Engineer: The target is a Pseudomonas methionine aminopeptidase, possibly just one domain: MTGDKKVCSPEALSELPAPVETAMTVDFGVVVDGYLFNAARVGNVYTASLYFDHAQTIANGSTVVTPPCEEVFCVKGFKLVRSLNGADHYVIVTEYGVA

The starting minibinder is: SSKEEIVEEIYEEFTEILEEDGDTDEEIKKLLDKLEELLKENGIKGFDKDEIFDEVKKAKKDEGLKEEFIDFLKHILEKILNN

Predicted complex (target, then binder):
Amino acid sequence: MTGDKKVCSPEALSELPAPVETAMTVDFGVVVDGYLFNAARVGNVYTASLYFDHAQTIANGSTVVTPPCEEVFCVKGFKLVRSLNGADHYVIVTEYGVA
Amino acid sequence: SSKEEIVEEIYEEFTEILEEDGDTDEEIKKLLDKLEELLKENGIKGFDKDEIFDEVKKAKKDEGLKEEFIDFLKHILEKILNN
């Protein structure tokens, strides 16, 4: 089961990390502004590879640095975080250096 | 100098500053300016040097935060080298 209900280009789907595909099947109860793969944290800030930018301005696999975020909850091993200004929600799919 | 030399210089200077005693605020700001410019030149969005400045100062005082900052720094610099 692909798990993705939105139509995406075949190239974009074929390049997704498997954990991102899994995280996309989970209902977090909010609009997810992006999925963060291989995230590294310092304080409240993350750098990661971004997937499925809701604003559609940043390509899949691009490296980003988030604004400061707070943890909201975890579901099935995925951490939902929210920017401190409340504008954005990200899913931390995997963290850098975690097996 | 090449991208690899710039990355190595930034990494080494941060590791030195984290071990340096005394007031290093101006040195930290200079290094963060260099890092911010490098990230912008390489299309990495969202880095805010003012938000990270406080974390570097905390990292000088706490071994756990020092490790966290070094891991963050390695991660983002490796992305530049792999572009």

How does it sit?

Analyst: Both the structures and the binding verdicts come from computation, not measurement. The binder's fourth helix lies across the target's strands, with E68, F69, F72, H75, I76 and K79 facing a surface that includes target R41, V42, V45, T47 and S49. Its third helix meets target V42, V45 and P68. A binder loop carrying I44, K45 and F47 rests against target I58, T63 and V65.

Engineer: Does the E68A variant show enhanced affinity over the starting design, our parent?

Analyst: No, predicted affinity is diminished. Glutamate forms a salt bridge with target R41, hydrogen-bonds to the G43 backbone and lies against V42. Alanine only grazes R41, so losing that reach and charge probably explains the decline.

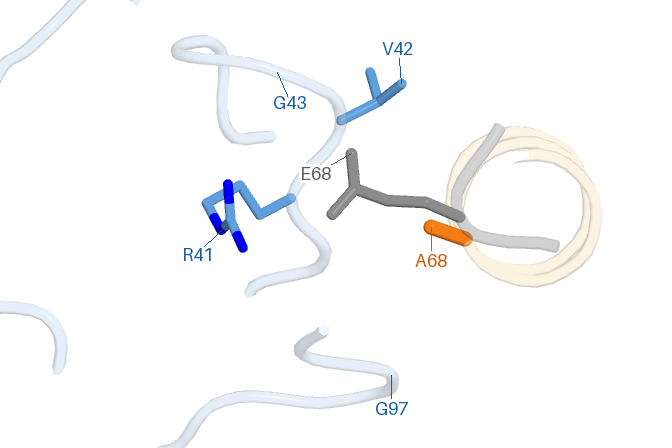
E68A near target R41, V42 and G43, with the old side chain gray, the new one orange and target residues blue. Dashes in these pictures mark polar contacts in a single prediction; a bond that most other predictions lack is treated as absent in the text.

Engineer: Were the binder to carry K79Q, how would it fare?

Analyst: Likely on par with the parent. Lysine hydrogen-bonds to target S49, whereas glutamine bonds to T63, which both lean on. One polar contact seems to substitute for another, and the parent stays.

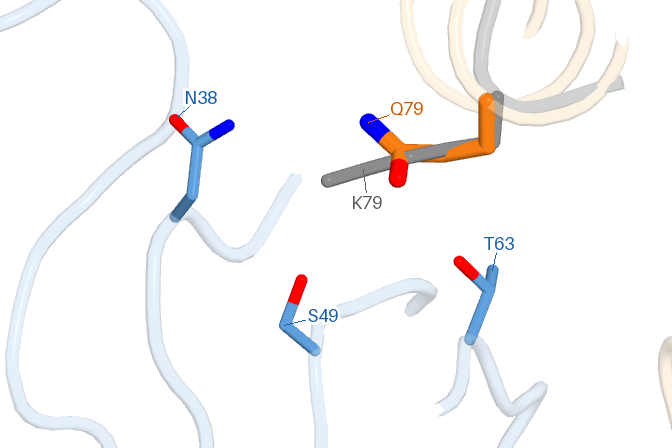
K79Q with target N38, S49 and T63.

Engineer: Would D71I+H75R be a step backward?

Analyst: No, a predicted step forward, and the new parent. Isoleucine settles against target Y96, which aspartate hardly reaches. Arginine keeps histidine's contacts, including the hydrogen bond to the target's N38 backbone, and adds bonds to the F37 backbone and S49, plus contact with A48. Binder E78 gains a bond to Y96, while K79 loses its bond to S49. Both a nonpolar partner for the ring and a longer hydrogen-bond donor plausibly help, but their shares are unknown.

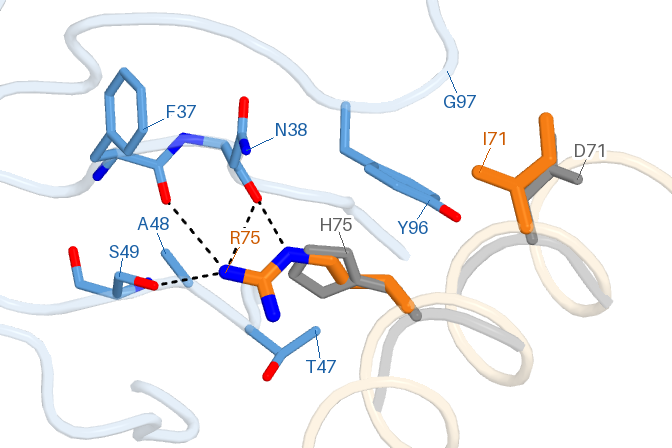
D71I+H75R with target F37, N38, S49 and Y96.

Engineer: Does I44Y+I71S bind less well than this parent?

Analyst: Yes, far less well by prediction, with no reliable placement on the target. Tyrosine may crowd the loop where isoleucine meets target T63, and serine may give up the packing on Y96. Either could be responsible.

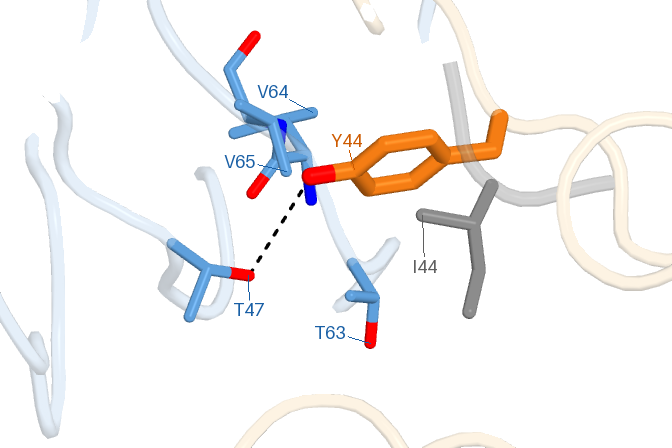
I44Y with target T47, T63 and V65.

Engineer: Should I expect I44H to boost binding?

Analyst: No, expect a steep decline. Histidine keeps the contact with target T63, adds hydrogen bonds to it and touches S62, and other binder residues gain packing. However, binder K45 loses its backbone bond to target V65, and K79 leaves T63. I infer that the loop's original seating matters more than the added contacts.

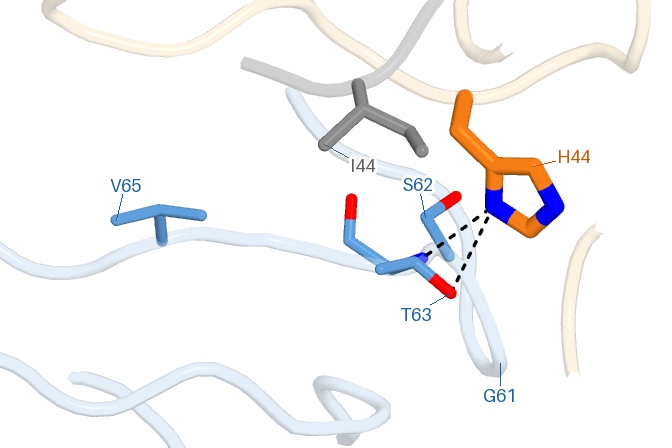
I44H with target S62, T63 and V65.

Engineer: My colleague thinks K45W+F72W binds more poorly than the parent. Is that true?

Analyst: The prediction agrees: much more poorly, with no dependable pose. In the parent, K45 bonds to target V65 backbone to backbone, and F72 nestles among target R41, V42, V45, Y46 and T47. Tryptophan may overfill that space, though the loop swap could also be to blame.

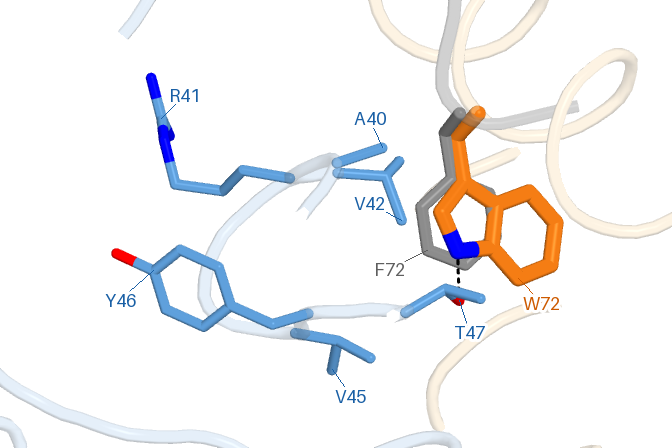
F72W with target V42, V45, Y46 and T47.

Engineer: Is affinity enhanced in G46V+K79R?

Analyst: No, predicted affinity is greatly diminished, and the docking is uncertain. The parent's G46 skims target V65 and T66, while K79 rests on T63. Glycine permits backbone angles that valine resists, so the loop may be strained, but arginine's effect isn't separated out.

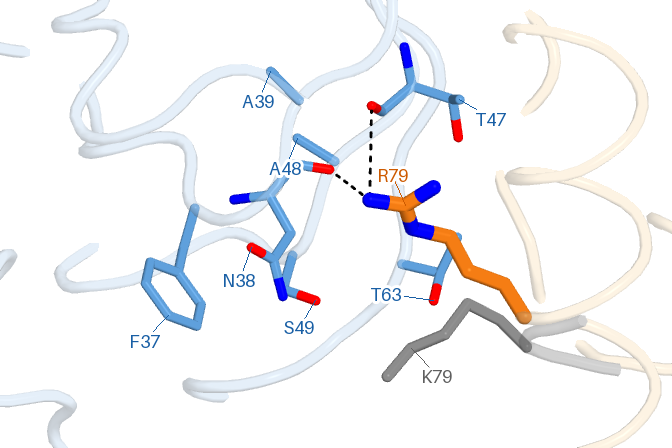
K79R with target N38, S49 and T63.

Engineer: How would the binder fare with E55L?

Analyst: Likely better, and this becomes the parent. Glutamate lies against target V42 and G43, whereas leucine spans V42 and V45. Binder L65 also gains contact with V42, and F72 with target V65, although R75 loses its bond to the target's F37 backbone. The two valines presumably suit a hydrocarbon neighbor better than a charge.

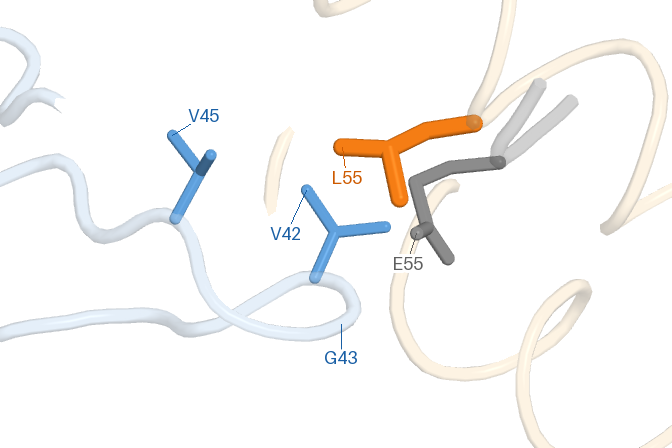
E55L with target V42, G43 and V45.

Engineer: Would E51N+L65F set the binder back?

Analyst: Yes, modelled binding worsens sharply. Asparagine still touches target P68, and phenylalanine extends leucine's V42 contact to G43. Binder K79 regains its bond to target S49, but E68 stops packing against target R41 and V42, and F72 leaves V65. The larger ring may displace its neighbors, though neither swap appears alone.

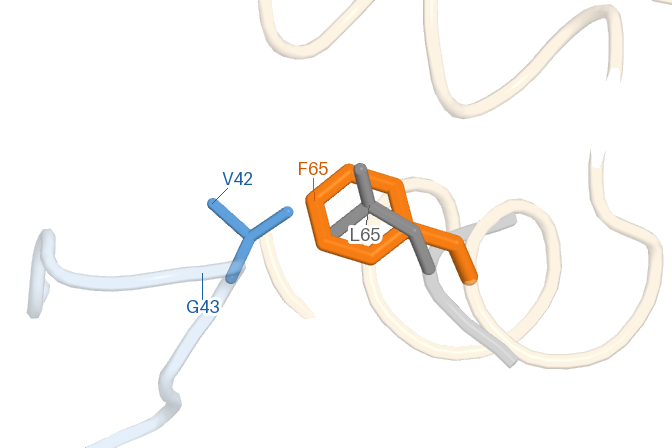
L65F with target V42 and G43.

Engineer: Does the F47V variant bind less well?

Analyst: Yes, it is predicted to bind far less well. Valine touches target V65 as phenylalanine does, and binder E68 loses its packing against target R41. That hardly explains so large a drop. Perhaps the ring supports the binder's own loop.

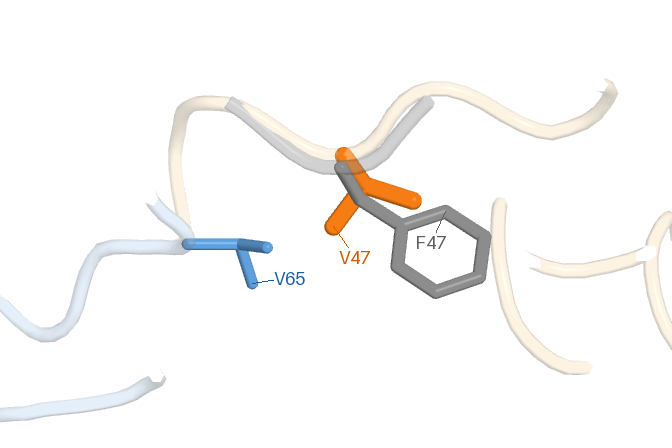
F47V with target V65.

Engineer: Is a boost likely from R75Q+I76Y?

Analyst: No, expect a large decline, with no trustworthy pose. The parent's R75 bonds to the target's N38 backbone and S49, and I76 sits on T47. Glutamine may be too short to bridge those partners, or tyrosine too bulky for its place.

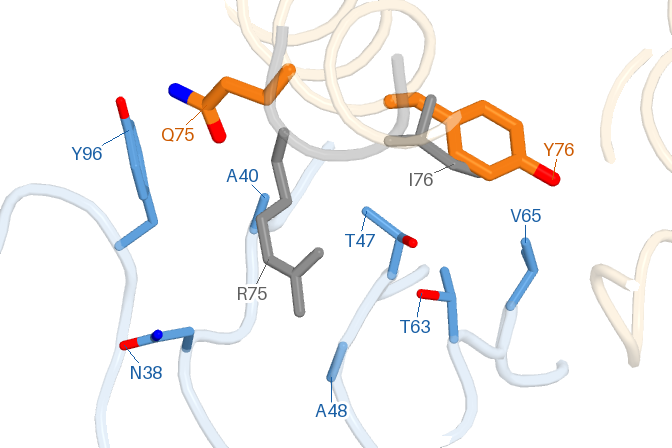
R75Q+I76Y with target N38, T47 and Y96.

Engineer: My colleague suspects G46L+L55Y weakens binding. What is your opinion?

Analyst: The prediction backs your colleague: binding is far weaker, and no convincing arrangement emerges. Leucine replaces the loop glycine beside target V65, while tyrosine replaces the leucine fitted against V42 and V45. Loop strain or crowding could each account for it.

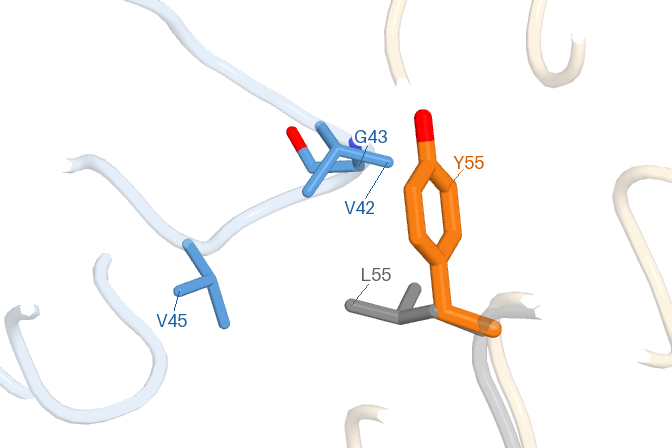
L55Y with target V42, G43 and V45, the variant overlaid on the parent's pose.

Engineer: Does F47I show enhanced affinity?

Analyst: No, computed affinity falls a long way. Isoleucine scarcely reaches target V65, and binder R75 regaining its bond to the target's F37 backbone doesn't compensate. Together with the valine result, this suggests the position needs phenylalanine's size or shape, beyond simply being hydrophobic.

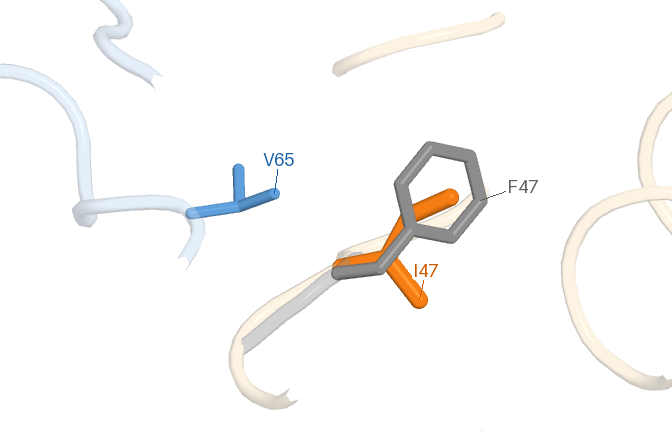
F47I with target V65.

Engineer: Were the binder to carry K74G+E78D, how would it compare?

Analyst: Likely worse than the parent. K74 brushes target Y96 and E78 hydrogen-bonds to it, but neither replacement holds a lasting contact. Binder R75 also loses target T47, A48 and S49. Aspartate may be too short, and glycine may loosen the helix.

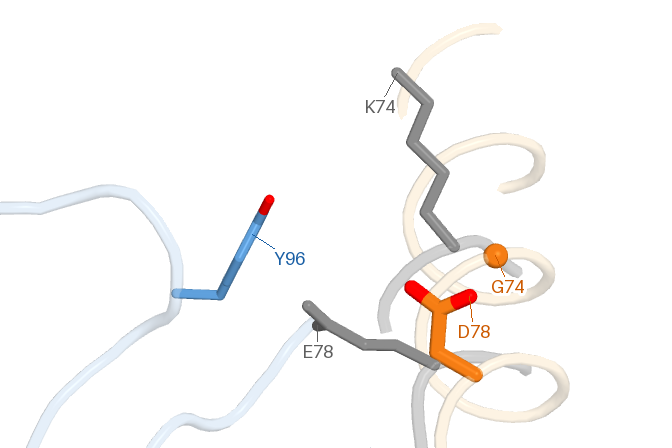
K74G+E78D with target Y96.

Engineer: Would E51V+N83Q be a step backward?

Analyst: No, the prediction is a step forward, and both swaps carry into the parent. Valine lies on target P68 as glutamate does, and binder R75 recovers its bond to the target's F37 backbone. Neither residue at binder position 83 stays in touch with the target. A nonpolar partner for the proline is a plausible explanation, though the valine isn't tried alone.

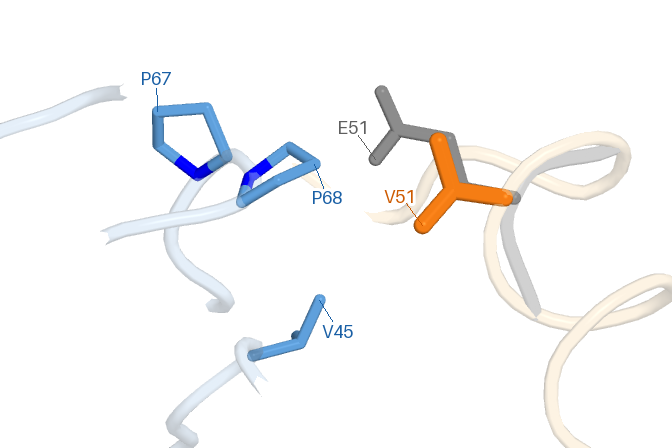
E51V with target V45, P67 and P68.

Engineer: Does E68W bind less well than that parent?

Analyst: Yes, the predicted loss is large, and the binder finds no assured position. Tryptophan cannot replace the salt bridge to target R41 or accept the hydrogen bond from the G43 backbone. As with alanine, those losses probably matter, and bulk may add to them.

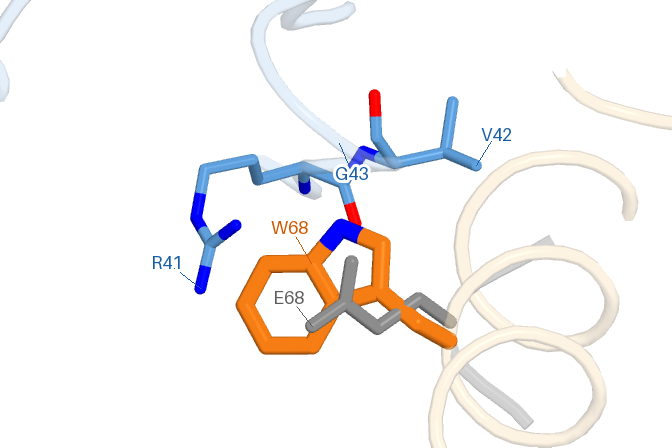
E68W with target R41, V42 and G43, the variant overlaid on the parent's pose.

Engineer: Should I expect a boost from I52F+E78K?

Analyst: No, expect a decline. Isoleucine only grazes target V45, while phenylalanine reaches V42, V45 and V65. But binder L55 loses V42 and F72 loses V45, so the ring seems to take over its neighbors' contacts. Lysine also gives up the hydrogen bond to target Y96, so the cause stays open.

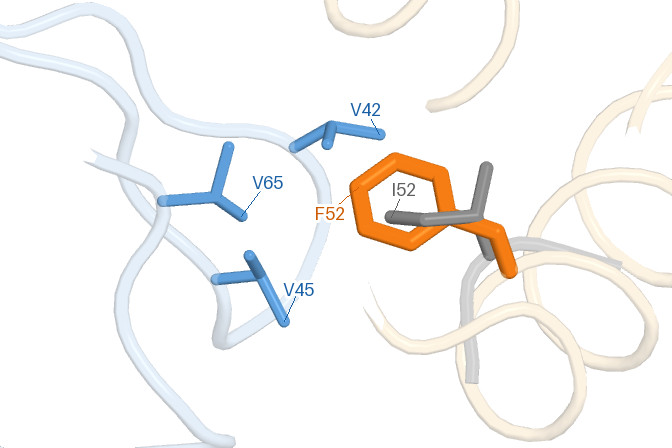
I52F with target V42, V45 and V65.

Engineer: Is my colleague right that F47Y+L55Y binds more poorly?

Analyst: Yes, much more poorly in the prediction, with no credible pose. Tyrosines replace the phenylalanine on target V65 and the leucine on V42 and V45. Their hydroxyls may be awkward against these nonpolar surfaces, but neither swap is isolated.

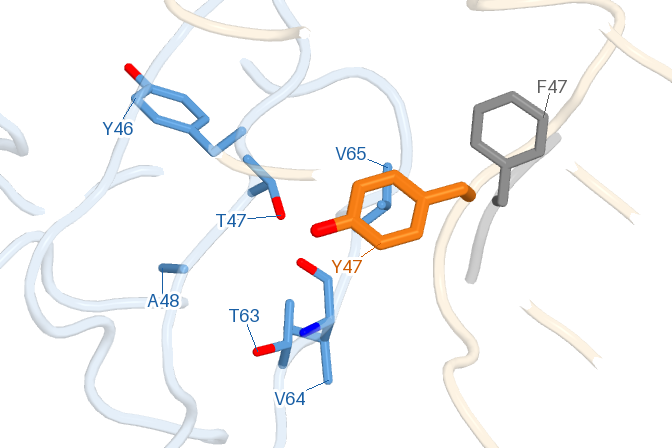
F47Y with target T47, T63 and V65, the variant overlaid on the parent's pose.

Engineer: Which design comes out best overall?

Analyst: The one carrying E51V+E55L+D71I+H75R+N83Q. It is predicted to bind far better than the start, with a confidently modelled interface: SSKEEIVEEIYEEFTEILEEDGDTDEEIKKLLDKLEELLKENGIKGFDKDVIFDLVKKAKKDEGLKEEFIIFLKRILEKILNQ

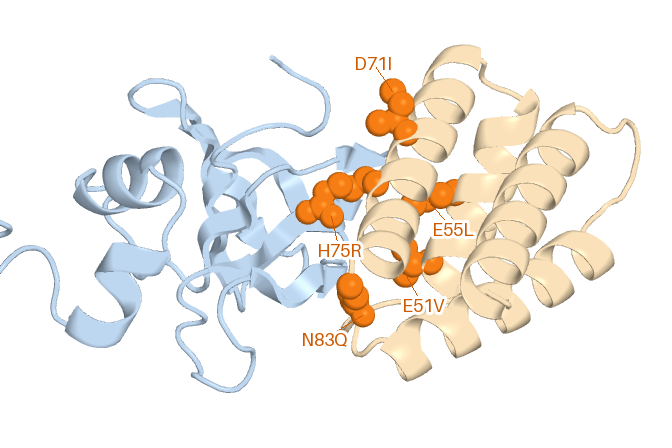
The final complex, with the target pale blue, the binder pale orange and side chains that differ from the start as orange spheres.

Engineer: So what does this target want from a binder?

Analyst: The predictions favor well-fitted nonpolar side chains over the target's valines, with binder L55 and F72 against V42 and V45, supported by L65 and F69 on V42 and I76 on T47. They also favor binder V51 on target P68 and I71 on Y96, though each arrives with another swap.

Around that patch, they favor polar side chains with enough reach: binder E68 for target R41 and the G43 backbone, R75 for the F37 and N38 backbones and S49, and E78 for Y96. Binder position 79 tolerates glutamine. The binder's loop does best unchanged, with I44 on target T63, the K45 backbone bonded to V65, G46 kept and F47 against V65.

Avoid removing the charge at binder position 68, putting a smaller branched residue at 47, or unseating the loop for extra hydrogen bonds. Be wary of adding aromatic bulk too, since every such variant is predicted to bind worse, although most contain a second swap.